# Tuning a minibinder against an Actinomycetota cyclase

The target, a cyclase from Actinomycetota or possibly one domain of it: MTTLRIEHPTPDYDAWKQVFDADPLGREQSGVRGYRILRSVGDPTLVMIDLDFDSAGEAESFLTRLRVLWQSNPLLTGNPKARVVETAESKDY

The starting design, a helical minibinder of 94 residues: DDDLEEMERYFEEIARRARERGLPVSEEVIREARRELREIYREYRRRRGRRDFFRLLRRRFRRLRRRYGDDSELLEALIIIILGAAASFLAANQ

Folding the sequences together gives this model.
């Protein structure tokens, strides 16, 4: 399982969520199998998004398209950080 | 209409940036994006609120994807330009 892990500030979460829900790049059609939106308990302006893919290649391709979107539309996000990661271990207790 | 002129200014700037980044911003892309943006503006004027606006935007993106296909560079350019102009306008007019 490969995950594209994104974080950025978002002072207006509801406005940001509306853009996310518009799904401009077509997440499912791009190989996103699921996602998680996480909010920092201690910092209400911080949002983190995990997008899950079947492969690193799909995740990197989607990230490339996201970077074009961010650069072409600077009002949509601040200065986002993104990493493609693999699950090394998972345990339920 | 001042709001439409403002949205047109955002449209032109976003289209220029997209072209600079190598997206295929052809006359067809410009015509299609302008048509979609005008429909979005018309829905905005009906005062449906921001939630209804983005719901309509999602529907229009779905229709465009069906028409042009998921892997189309033309579709990518259309979506980036339409989303950028609409989002910029809404941010300026919260």

The site spans two helical stretches of the target, one including Q18, V19 and A22, the other R65, V68, L69 and S72. Loops add D23 through G26, plus N73 and P74. The binder meets this surface mainly with its third and fourth helices.

All structures here are computed, so every effect on binding is a prediction, not a measurement. Each variant changes the parent, the best design so far.

## 1. Positions 14 and 79

After changing I to E at position 14 and I to V at position 79, does binding go down?

Prediction: No, it stays level.

Binder position 14, in the first helix, only grazes the target with either residue. In the fourth helix, V79 rests on target P24 as I79 did, so the extra carbon seems dispensable. The parent stays.

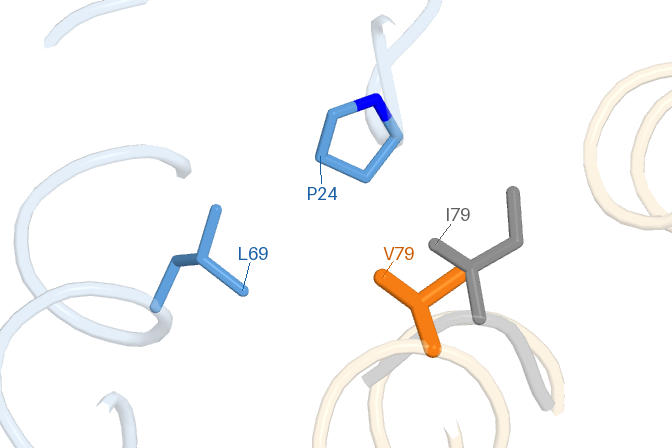
I to V at position 79 near target P24 and L69, with the old side chain gray, the new one orange and target residues blue. These views use one predicted model apiece and draw its polar contacts as dashes; the text counts only contacts that most of the models share.

## 2. Position 76

How does E to F at position 76 affect affinity?

Prediction: It probably raises it.

This fourth-helix residue gives up a salt bridge with target R65 and instead packs against target L25, R65 and V68. Covering nonpolar surface, including the arginine's carbon chain, may be worth more than pairing charges. F76 is kept.

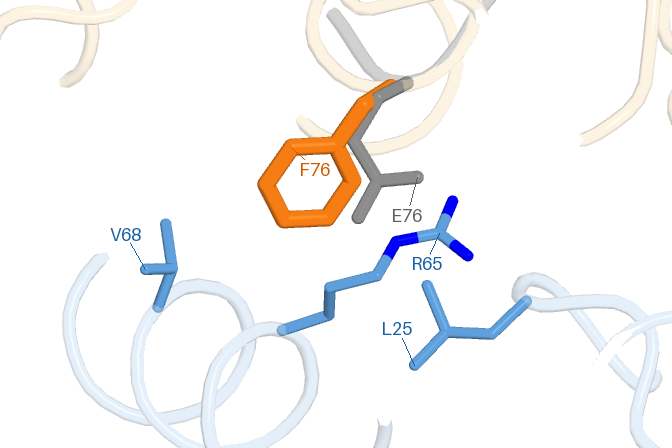
E to F at position 76, with target L25, R65 and V68.

## 3. Position 83

Does L to H at position 83 strengthen binding?

Prediction: Yes, it does.

In the parent, this fourth-helix leucine touches target P24 and L76. Histidine keeps P24 and exchanges L76 for V19 and L69. Its flat ring may fit this spot better, though no new hydrogen bond explains the gain. H83 is kept.

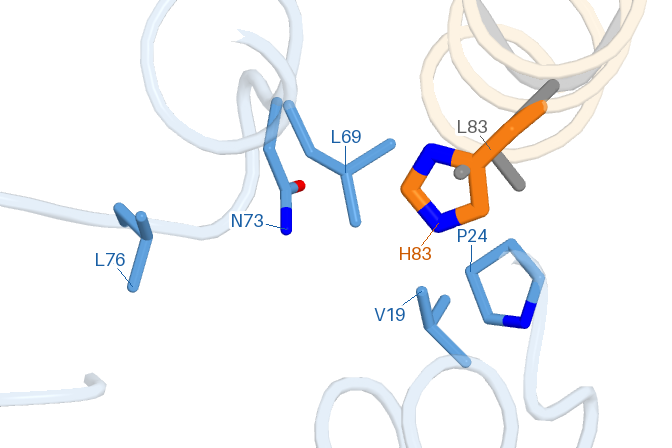
L to H at position 83, with target V19, P24, L69, N73 and L76.

## 4. Positions 14 and 87

Good or bad for binding: I to M at position 14 with A to L at position 87?

Prediction: Good.

M14 makes no lasting contact. In the fourth helix, A87 touches only target V19, whereas leucine also reaches N73 and P74. Filling that space is a plausible cause, although neither change is tested alone. Both carry forward.

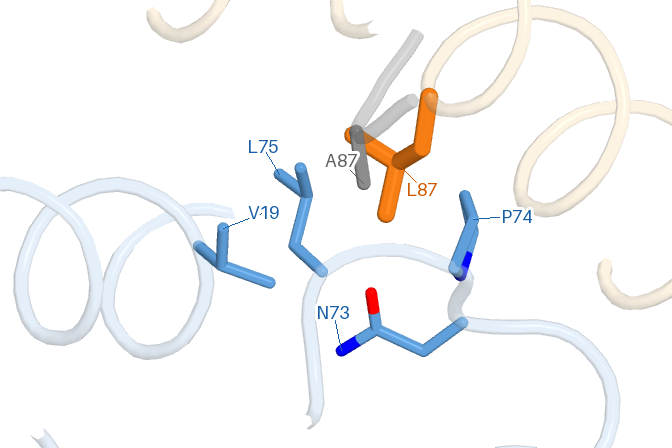
A to L at position 87, with target V19, N73, P74 and L75.

## 5. Position 61

With F to L at position 61, is binding tightened or loosened?

Prediction: Loosened, by the look of it.

From the third helix, F61 covers target A22 and P24. Leucine holds only P24, and binder H83 loses touch with target L69 and N73. Despite new contacts elsewhere, the broad ring appears to suit this patch better. F61 stays.

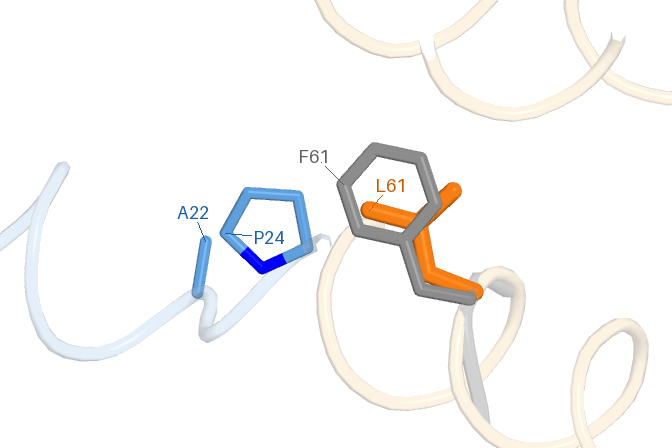
F to L at position 61, with target A22 and P24.

## 6. Positions 65, 76 and 91

After R to K at position 65, F to H at position 76 and A to L at position 91, does binding drop?

Prediction: Yes, sharply.

The variant has no reliable bound arrangement. In the parent, binder R65 hydrogen-bonds to the target backbone at D23 and P24, F76 covers nonpolar surface, and A91 brushes target L75. Lysine offers fewer hydrogen-bond donors, histidine is more polar and leucine needs more room, so any could be responsible. None is kept.

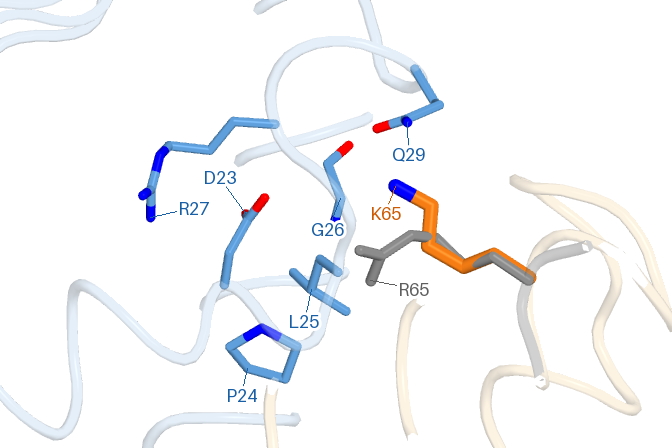
R to K at position 65, laid onto the parent's pose, with target D23 through R27 and Q29.

## 7. Position 80

What does I to V at position 80 do to affinity?

Prediction: It probably leaves it unchanged.

Both side chains pack from the fourth helix against target V68 and L69. A smaller branched hydrophobe seems sufficient, but the parent stays.

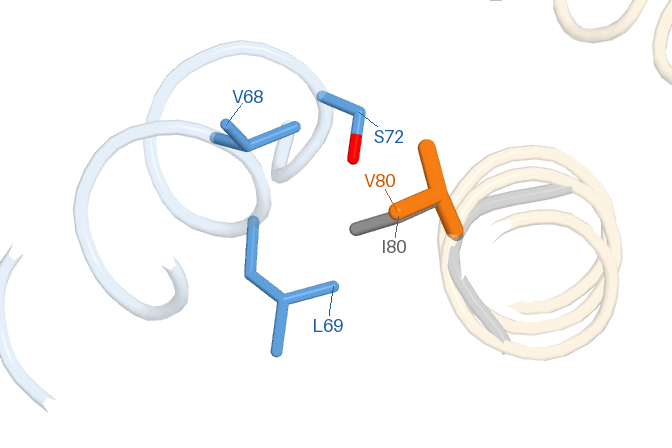
I to V at position 80, with target V68, L69 and S72.

## 8. Positions 54, 70 and 91

Do F to K at position 54, D to E at position 70 and A to S at position 91 strengthen binding?

Prediction: No, it gets much weaker.

F54, in the third helix, lies on target Q18 and V19. Lysine leaves V19 and forms a salt bridge with target D21. Loop residue 70 loses target Q29, while S91 settles against target L75. Uncovering V19 may outweigh the new charge pair, but the three effects cannot be separated. All are discarded.

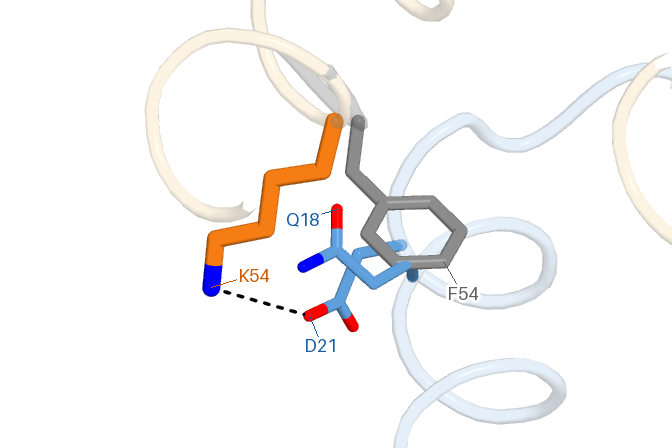
F to K at position 54, with the old binder laid onto the new pose, beside target Q18 and D21.

## 9. Positions 70, 71 and 87

Good or bad for binding: D to S at position 70, D to K at position 71 and L to I at position 87?

Prediction: Very bad.

No dependable complex emerges. In the parent's loop, D70 touches target Q29 and D71 has no stable partner, while L87 spans target V19, N73 and P74. The loop's altered charge or isoleucine's different branching could be at fault. The parent stays.

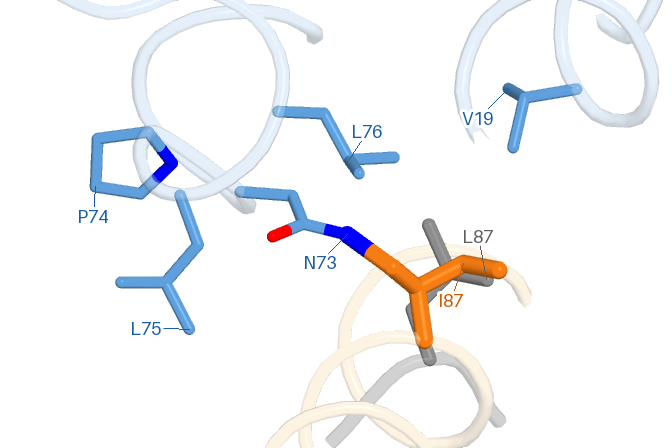
L to I at position 87, with target V19 and N73 through L76.

## 10. Position 80

Does I to K at position 80 tighten or loosen binding?

Prediction: It appears to loosen it greatly.

The model cannot place this variant with confidence. Lysine would put a charge where isoleucine meets target V68 and L69. Since valine is tolerated, this position seems to need nonpolar character. I80 stays.

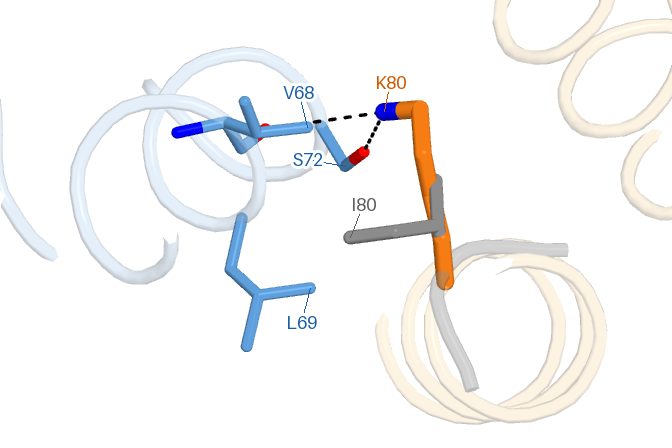
I to K at position 80, with target V68, L69 and S72.

## 11. Positions 58 and 88

After R to K at position 58 and S to N at position 88, does binding go down?

Prediction: No, it goes up instead.

In the third helix, K58 keeps arginine's contact with target A22. In the fourth, S88 only skims target P74, whereas N88 packs against it and hydrogen-bonds to the backbone of target S72. The longer amide is the likelier contributor, though it is not tested alone. Both changes carry forward.

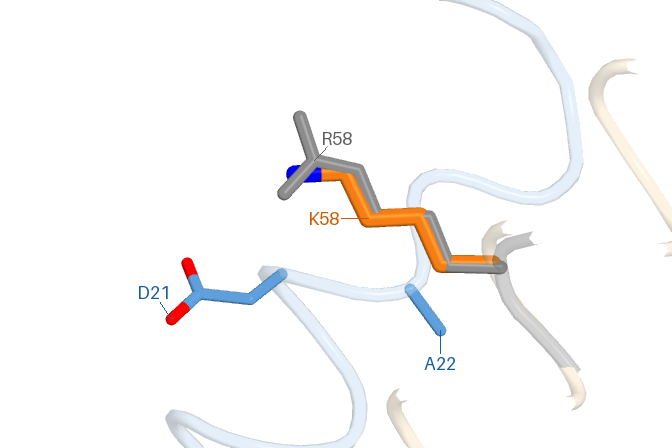
R to K at position 58, with target D21 and A22.

## 12. Positions 61, 79 and 80

How does F to R at position 61, with I to V at positions 79 and 80, affect affinity?

Prediction: It probably lowers it a great deal.

No convincing pose remains. In the parent, F61 covers target A22 and P24, I79 meets P24, and I80 meets V68 and L69. Each valine appeared in an earlier variant that held level, so suspicion falls on replacing the ring with a charged side chain. The parent stays.

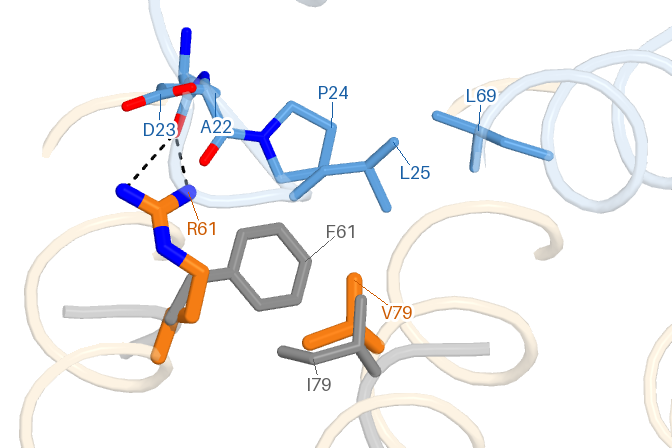
F to R at position 61 and I to V at position 79, with target A22 through L25 and L69.

## 13. Positions 2 and 82

Do D to P at position 2 and I to V at position 82 strengthen binding?

Prediction: No, it weakens severely.

Neither position holds onto the target in the parent, yet the variant has no trustworthy pose. Contacts do not explain this, although the binder's own helices or packing may be disturbed. Neither change is kept.

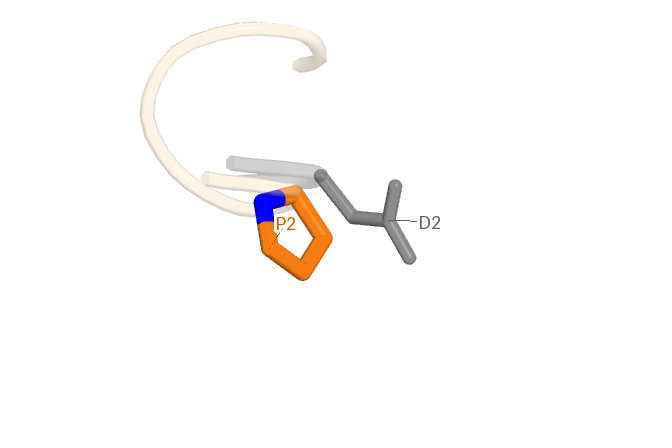
D to P at position 2, laid onto the parent's pose, with no target residue close enough to draw.

## 14. Positions 52, 79 and 80

Good or bad for binding: D to A at position 52, with I to V at positions 79 and 80?

Prediction: Good.

V79 retains target P24, and V80 retains target V68 and L69. Position 52, in the third helix, stays clear of the target. Alanine may steady that helix, but the contacts leave the gain unexplained. The valines' presence here further implicates R61 in variant 12. All three changes carry forward.

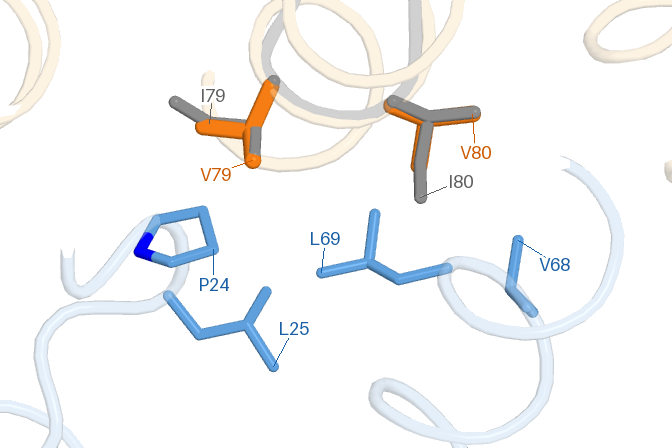
I to V at positions 79 and 80, with target P24, L25, V68 and L69.

## 15. Positions 14, 50 and 80

With M to R at position 14, R to I at position 50 and V to L at position 80, is binding tightened or loosened?

Prediction: Greatly loosened, it seems.

The variant finds no secure placement. In the parent, M14 now touches target S72, R50 lies on target A15 and Q18, and V80 sits against target V68 and L69. Moving a charge or reshaping the side chain at 80 could each disrupt the fit. The parent stays.

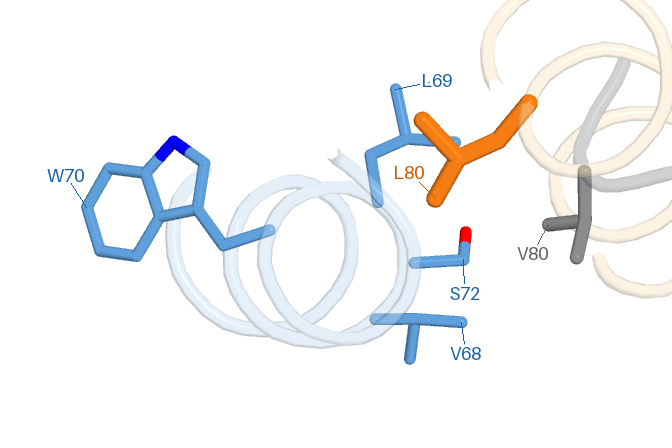
V to L at position 80, laid onto the parent's pose, with target V68, L69, W70 and S72.

## 16. Positions 30, 40 and 60

After I to L at positions 30 and 40 and R to I at position 60, does binding fall?

Prediction: No, it rises.

These second- and third-helix positions make no sustained target contact before or after. Elsewhere, binder K58 gains target D21 and binder H83 gains target N73, while a few other contacts disappear. Any benefit is presumably indirect, perhaps through the binder's internal packing. All three changes are kept.

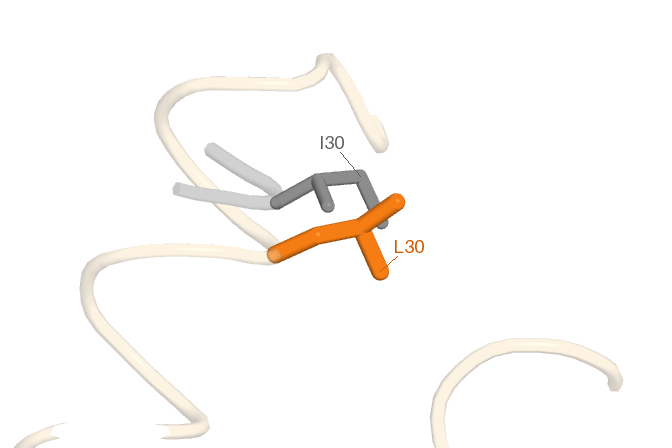
I to L at position 30, with no target residue close enough to draw.

## What this target wants from a binder

Variant 16 is the best overall, with a confidently modelled interface and far better predicted binding than the start.

Its sequence: DDDLEEMERYFEEMARRARERGLPVSEEVLREARRELRELYREYRRRRGRRAFFRLLKRIFRRLRRRYGDDSELLFALVVIIHGAALNFLAANQ

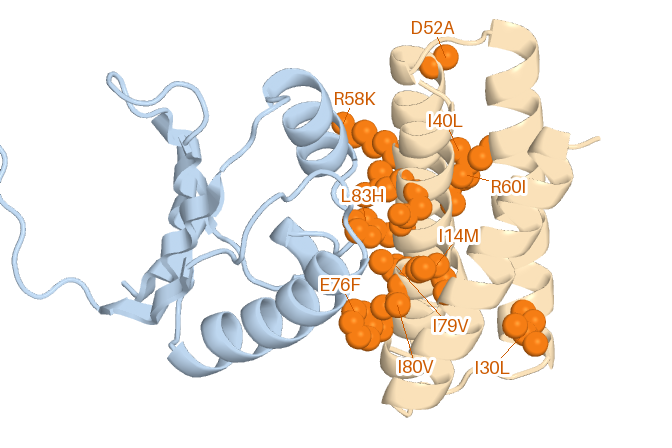
The final complex, with the target pale blue, the binder pale orange and side chains that differ from the start as orange spheres.

The predictions favor a largely nonpolar face built from the binder's third and fourth helices. Rings suit several spots: F61 over target A22 and P24, F76 against target L25, R65 and V68, and H83 among target P24, L69 and N73. With less direct evidence, they also favor F54 and L87 on target V19. Valine or isoleucine serves at binder positions 79 and 80.

Polar contacts complete the modelled interface. Binder R65 and N88 hydrogen-bond to the target backbone at D23 and S72, respectively. Binder R21 bonds to target Q71, and binder R50 pairs with target D12. None of these is tested in isolation.

The predictions argue against lysine at binder position 80, against shrinking or charging F61, and against trading nonpolar coverage for a salt bridge. Positions away from the target also deserve care, since changes there can move predicted binding in either direction.